Side-chain substitutions in a nanobody directed at an EthD domain-containing protein

The site on this EthD domain-containing protein from Actinomycetes poses a problem of mixed chemistry. Its helices and strands place aromatic and aliphatic side chains close to glutamates and arginines, so a binder must cover nonpolar surface without leaving charged groups deprived of both water and a partner. All structures and binding effects described here come from computational prediction, and none has been measured.

Target sequence: MPKLIGLFHRKDGLSAAEFRDYYENHHAPFAMSHFAHLFASYTRNYVDAPYADDGAPSHHDGVDVVTEIVFHDESAMHEMFAMAEQDPSLRGAIAADEAAFMNREANRILLVTDHESSAGPGPAEY

Starting nanobody (VHH) sequence: QVQLVESGGGLVQPGGSLRLSCAASRSINDNTSVGWYRQAPGKERESVASHLPFNFLMYADSVKGRFTISRDNAKNTVYLQMNSLKPEDTAVYYCTTNGFSDAEDSWGQGTQVTVSS

Predicted structure:
Amino acid sequence: MPKLIGLFHRKDGLSAAEFRDYYENHHAPFAMSHFAHLFASYTRNYVDAPYADDGAPSHHDGVDVVTEIVFHDESAMHEMFAMAEQDPSLRGAIAADEAAFMNREANRILLVTDHESSAGPGPAEY
Amino acid sequence: QVQLVESGGGLVQPGGSLRLSCAASRSINDNTSVGWYRQAPGKERESVASHLPFNFLMYADSVKGRFTISRDNAKNTVYLQMNSLKPEDTAVYYCTTNGFSDAEDSWGQGTQVTVSS
């Protein structure tokens, strides 16, 4: 199942709470209204606390959300991009909605390959 | 902000081949859709071939098996290899780019392809 990762930044002047509220109540429903049939899962991971190894500012450039989209198959992923490529109105609507709450110039989209280790039984209580 | 310049058009006999090139003024990355459109006199502009993000290729039914789109990101260039050309392929061919959430496309000026019997 193909997986896309979105690394997104909140628009200047928005609080983290305002950013999350817009994403969950406006943008995610908007995306679902067009693309829900293509998604096997759609997850927004809001950053609570960035980790920095050396105490320096994080190298993820202040990412506010890590969005995950898993498609049913490669054909479903291709269909999403084909829909947008063929419909300037749809692309304009997406752009306008993103501009309401994102710093769009900082946005990054990655196609990823998952690798997973088996989970342990958990820490033993003593 | 991206300027696109097409080249490689010309006059060719039916059954012949041409390779169109489209040079971009800036780096184009794998997340940018690039495509070729054509417009014949008196007809609406139509999509011919598209190179969508993550190496997804689309072709119009009328050109499937005869035309091949490719891109060379190191040279900021998009290509359209046109084989087995027919008189009905005569048109001005335009190169275009857009992003997934770009409201507007970038377009070149076009290059004339004439297939003459």

Residues are numbered sequentially along each chain, not by an antibody convention. In the starting model, the binder's CDR2 lies against target His78, Phe81, Ala82 and Glu85, with binder Phe54 also reaching the strand residues Leu4 and Leu111. In CDR3, binder Phe100 sits among nonpolar target residues, while its neighbours meet target Arg91, Glu98 and Arg104. Each design is made from, and compared with, the best one so far, called the incumbent.

Design 1. S50H/L52M/S101E scores below the starting design. In CDR2, His50 preserves the hydrogen bond from Ser50 to target Glu85, and Met52 lies against target Phe81 and Glu85 where Leu52 met Ala82 and Glu85. In CDR3, Ser101 packed against target Ile94 and hydrogen-bonded to target Glu98 and Arg104, whereas Glu101 only grazes Arg104. The binder shifts, gaining contacts with target Ile109 but separating its Phe100 from target Phe35, Ala84 and Ile94. A carboxylate may be ill-suited to the vicinity of Glu98, although no single substitution can be blamed. None is retained.

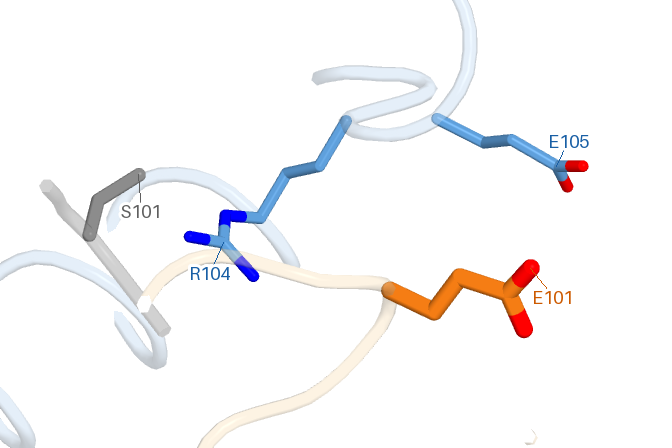
S101E near target Arg104 and Glu105, with the old binder laid onto the new pose; in the close-ups the old side chain is gray, the new one orange and target residues blue. The close-ups each come from a single predicted structure, whose polar contacts are dashed; only those that persist from model to model count as bonds in the text.

Design 2. A103P, in CDR3, is predicted to be tolerated, with essentially no change. Ala103 only skims target Pro88, Arg91 and Gly92, while proline settles against Gly92. A helical glycine leaves room for a ring to approach, but the closer fit brings no evident benefit, and the starting design remains the incumbent.

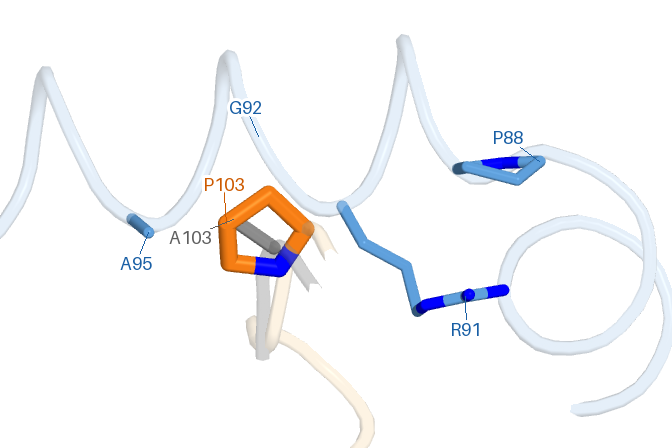
A103P with target Pro88, Arg91, Gly92 and Ala95.

Design 3. D102S scores level with the incumbent and is not adopted. Asp102, in CDR3, forms a backbone hydrogen bond with target Arg91; serine has only marginal contact with Arg91 and Gly92. Neither that bond nor the negative charge appears essential in this background.

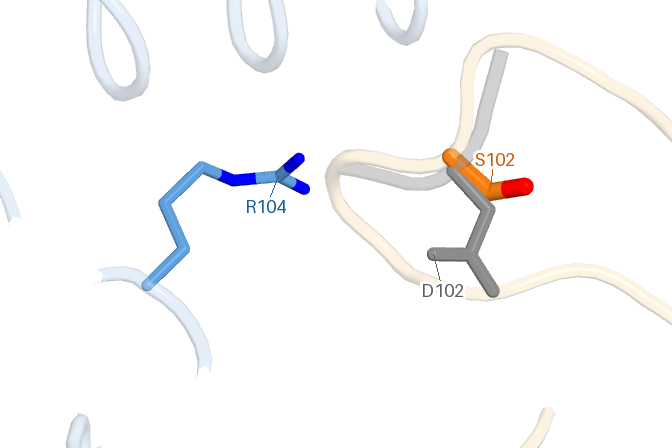
D102S with target Arg104.

Design 4. F56L, in CDR2, is predicted to be damaging. Both side chains rest on target His78, so the difference is not a lost partner. A flat aromatic ring may cover the imidazole better than a branched aliphatic group does. Phe56 stays.

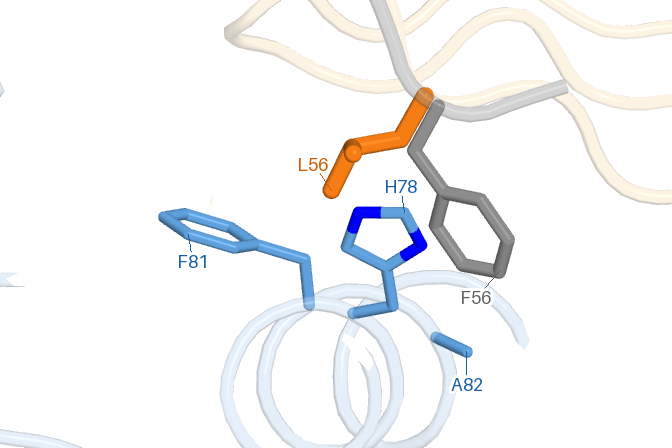
F56L with target His78, Phe81 and Ala82.

Design 5. M58K/N98H/A103P scores above the incumbent and replaces it. In CDR2, Met58 lay against target Ala82, whereas Lys58 forms a salt bridge with target Glu85; binder Leu52 also loses Ala82. In CDR3, His98 keeps the packing that Asn98 made on target Arg91 and extends it to Glu85, while Pro103 touches the target only lightly. Since A103P alone changed little, better engagement of Glu85 is a plausible explanation, but the contributions are not separated. All three substitutions are carried forward.

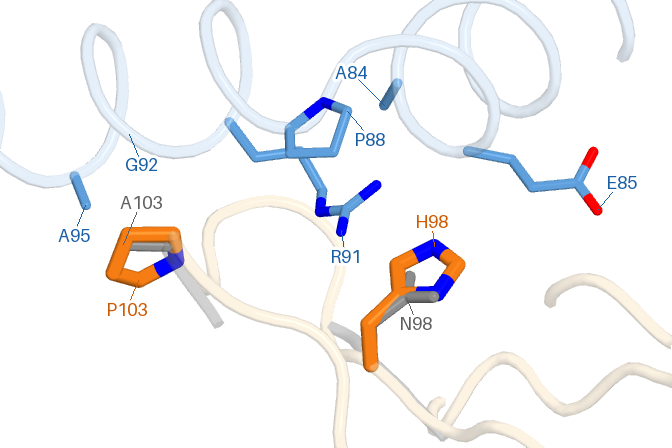
N98H/A103P with target Ala84, Glu85, Pro88, Arg91, Gly92 and Ala95.

Design 6. G99Y, in CDR3, is predicted to be advantageous, and this design becomes the incumbent. Tyrosine, like the glycine before it, scarcely reaches target Arg91, and binder Ser101 loses its packing on target Ala95 and a hydrogen bond to target Arg104. The contacts do not explain the gain. Replacing glycine may restrict the loop to a more useful shape.

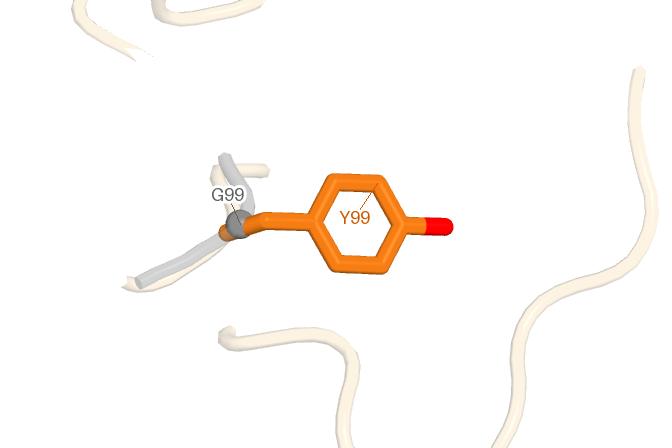
G99Y, with no target residue close enough to be drawn.

Design 7. F100V scores far below the incumbent. Phe100 projects from CDR3 into a nonpolar pocket lined by target Phe35, Met80, Phe81, Ala84 and Ile94. Valine reaches none of these and merely brushes target Arg104. Binder Ser101 also loses its hydrogen bond to target Glu98, and binder Pro103 its packing on target Gly92. Hydrophobicity without sufficient length and area evidently leaves the pocket unfilled, and the substitution is discarded.

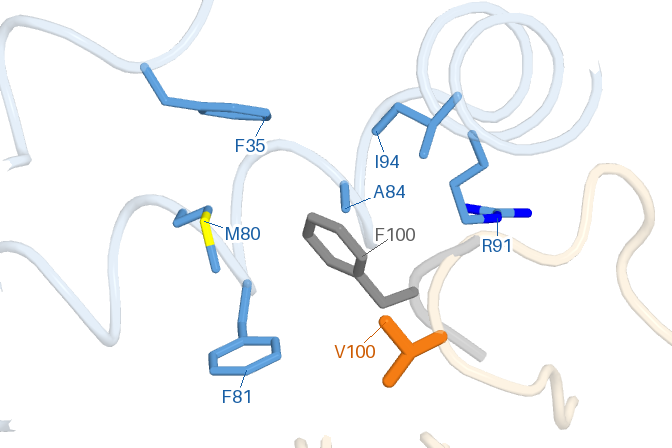
F100V with target Phe35, Met80, Phe81, Ala84, Arg91 and Ile94.

Design 8. F56V is predicted to be severely damaging and is not kept. Valine still contacts target His78, and the model even restores packing between binder Leu52 and target Ala82 and a hydrogen bond between binder Ser101 and target Arg104. Together with the leucine result, this suggests that the area and shape presented to His78 matter more than contact alone.

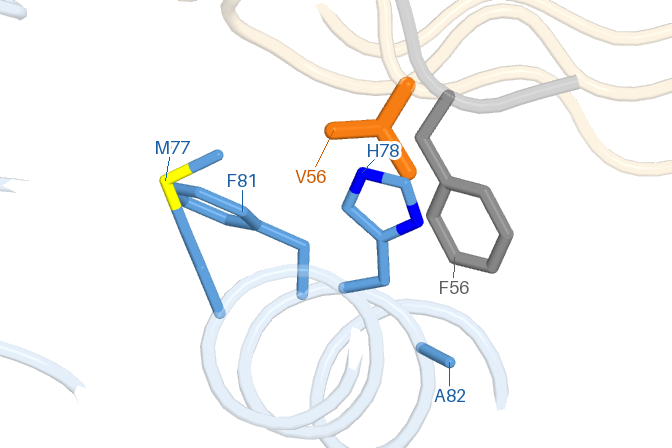
F56V with target Met77, His78, Phe81 and Ala82.

Design 9. With P53V, in CDR2, the design scores far below the incumbent. Proline and valine both pack against target Phe81, and new contacts appear from binder Tyr37 to target Glu85 and from binder Leu52 to target Ala82. Nothing in these changes accounts for so large a penalty. Proline's constrained backbone may shape the turn that presents binder Phe54 and Phe56, and it is retained.

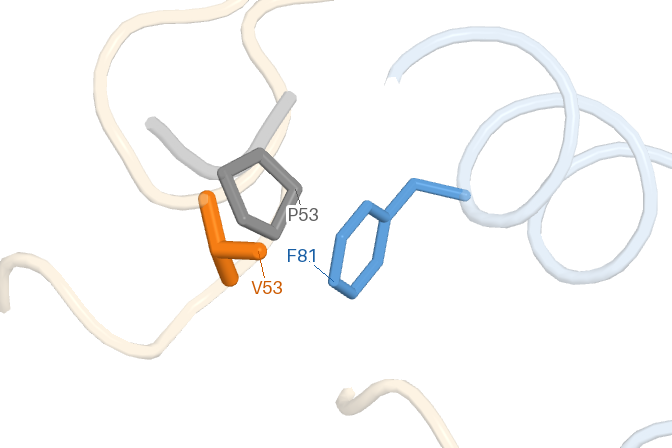
P53V with target Phe81.

Design 10. F56Y is predicted to be damaging, leaving the incumbent in place. Tyrosine preserves the packing on target His78, and binder Ser101 regains a hydrogen bond to target Arg104. The added hydroxyl finds no hydrogen-bonding partner on the target, so it may cost desolvation or disturb the seating of the ring. Aromaticity alone appears insufficient at position 56.

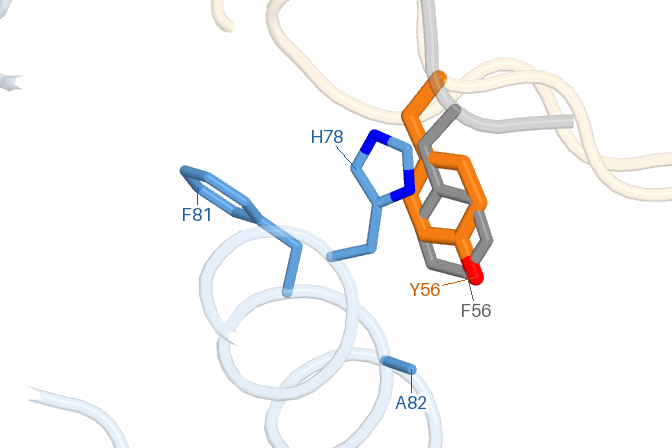
F56Y with target His78, Phe81 and Ala82.

Design 11. P103T scores below the incumbent and is set aside. Pro103 packs against target Gly92, whereas threonine makes only glancing contact with Gly92 and Ala95; a recovered hydrogen bond from binder Ser101 to target Arg104 does not compensate. Because alanine and proline were comparable earlier, the result may reflect a poor fit for a polar, β-branched residue more than a strict need for proline.

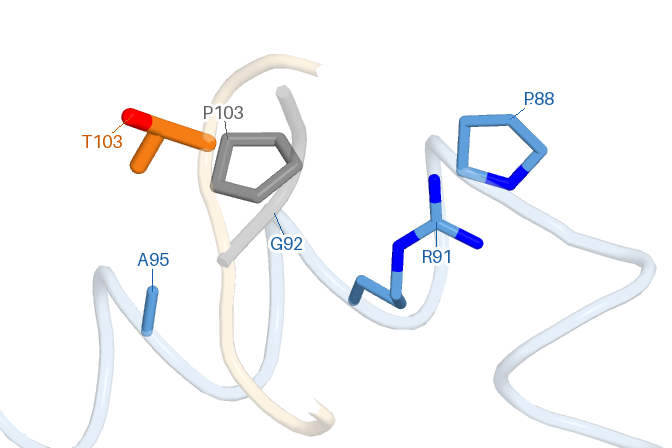
P103T with target Pro88, Arg91, Gly92 and Ala95.

Design 12. F100W is predicted to be advantageous, giving a new incumbent. The indole maintains phenylalanine's contacts with target Met80, Phe81, Ala84 and Ile94, gives up Phe35 and reaches the strand residue Ile109. Binder Asn31, in CDR1, now also packs on Ile109 and hydrogen-bonds to its backbone. Target Glu85 loses its bonds to binder Ser50 and Lys58, while its packing with binder His98 gives way to a hydrogen bond. Read alongside F100V, the result suggests that this pocket rewards a large aromatic surface, here spanning helix and strand.

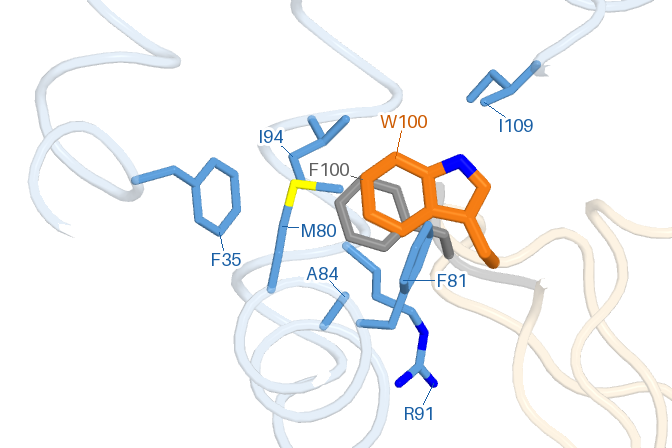
F100W with target Phe35, Met80, Phe81, Ala84, Arg91, Ile94 and Ile109.

Design 13. F56Y/H98N/Y99G scores far below the incumbent. Tyr56 keeps target His78 but loses the Ala82 contact that Phe56 has in this background. Asn98 still packs on target Arg91 and hydrogen-bonds to the backbone of target Glu85, replacing the bond that His98 made to that residue. Tyr99 has come to lie against target Arg104, a contact glycine does not make. Binder Asn31 and Trp100 both lose target Ile109, although Trp100 picks up Phe35. The outcome agrees with the earlier single substitutions at positions 56 and 99, but the share due to H98N is unknown. None is carried forward.

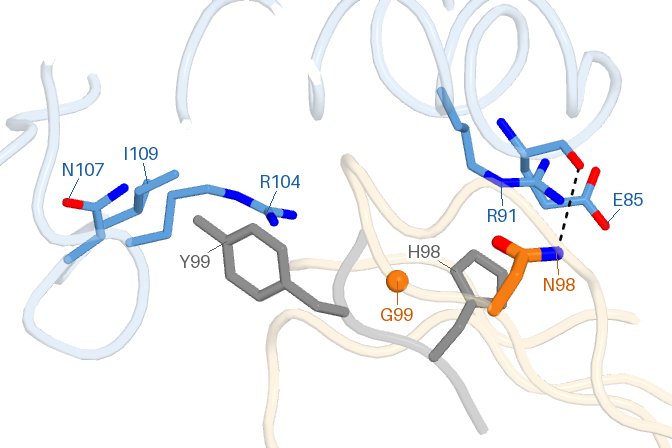
H98N/Y99G with target Glu85, Arg91, Arg104, Asn107 and Ile109.

Design 14. P53F is predicted to be severely damaging and is rejected. Phenylalanine still meets target Phe81, but packing is lost elsewhere: binder Phe56 on target Ala82, binder Tyr99 on target Arg104, and binder Pro103 on target Arg91. Since both valine and phenylalanine fare badly while preserving the local contact, proline's compact ring and backbone geometry are probably what this position needs.

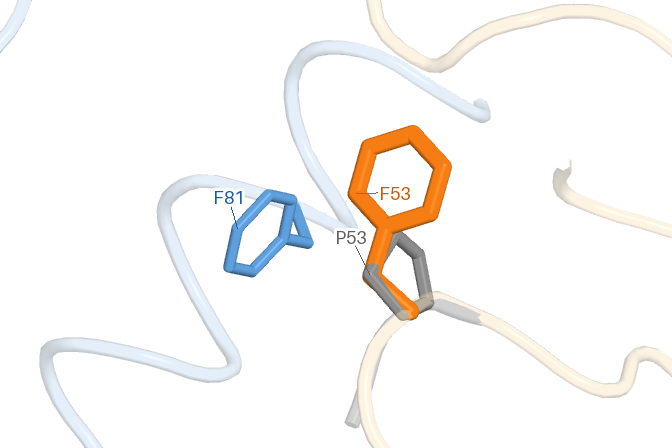
P53F with target Phe81.

Design 15. F54Y/Y99F/D105S scores below the incumbent, which stands. In CDR2, Phe54 covers target Leu4, Phe81, Ile109, Leu110 and Leu111; tyrosine gains a hydrogen bond to the Ile109 backbone but gives up packing on Ile109 and Leu110. In CDR3, Phe99 only grazes target Arg104, Ser105 cannot reproduce the salt bridge from Asp105 to target Arg91, and Trp100 loses target Ile109. The new hydrogen bond apparently does not offset these losses, though their individual weights are unresolved.

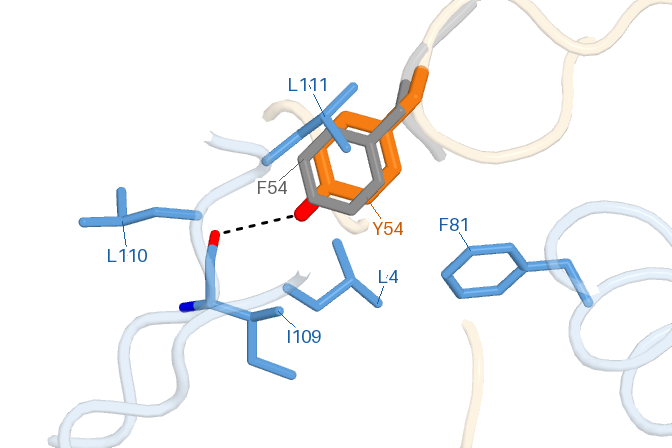
F54Y with target Leu4, Phe81, Ile109, Leu110 and Leu111.

The best design overall is design 12, which carries M58K/N98H/G99Y/F100W/A103P. It scores far above the starting nanobody, and its interface is predicted with confidence.

Final sequence: QVQLVESGGGLVQPGGSLRLSCAASRSINDNTSVGWYRQAPGKERESVASHLPFNFLKYADSVKGRFTISRDNAKNTVYLQMNSLKPEDTAVYYCTTHYWSDPEDSWGQGTQVTVSS

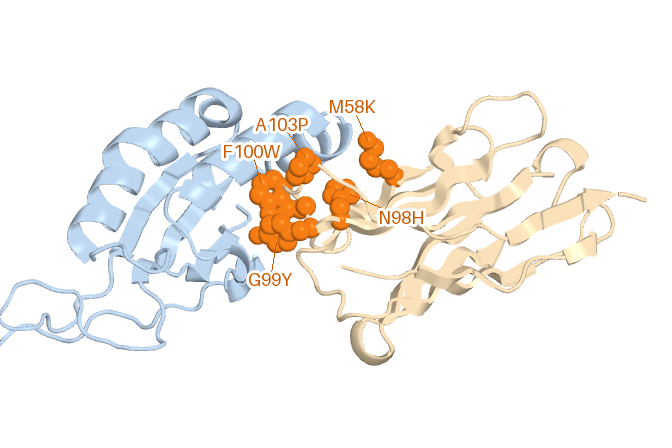
The whole final complex, with the target in pale blue, the binder in pale orange and side chains that differ from the start as orange spheres.

For this target, the predictions favor a nonpolar core built around target Phe81. Binder position 100 needs a large aromatic residue, preferably tryptophan, reaching from target Met80 and Ile94 to Ile109. CDR2 does best with proline at 53 and phenylalanine at 56, against target Phe81 and His78 respectively. Binder Phe54 covers the target's aliphatic strand residues, although its replacement is tested only in combination.

Around this core, the favored design pairs binder His98 with target Glu85, binder Asp105 with target Arg91, and binder Ser101 and Asp102 with target Arg104; these pairings are less firmly established, and serine is tolerated at 102 in the starting background. Tyrosine is preferred to glycine at binder position 99, and proline to threonine at 103. The predictions argue against a small side chain at 100, aliphatic or hydroxylated replacements at 56, and removal of Pro53, even where the replacement still touches the same target residue.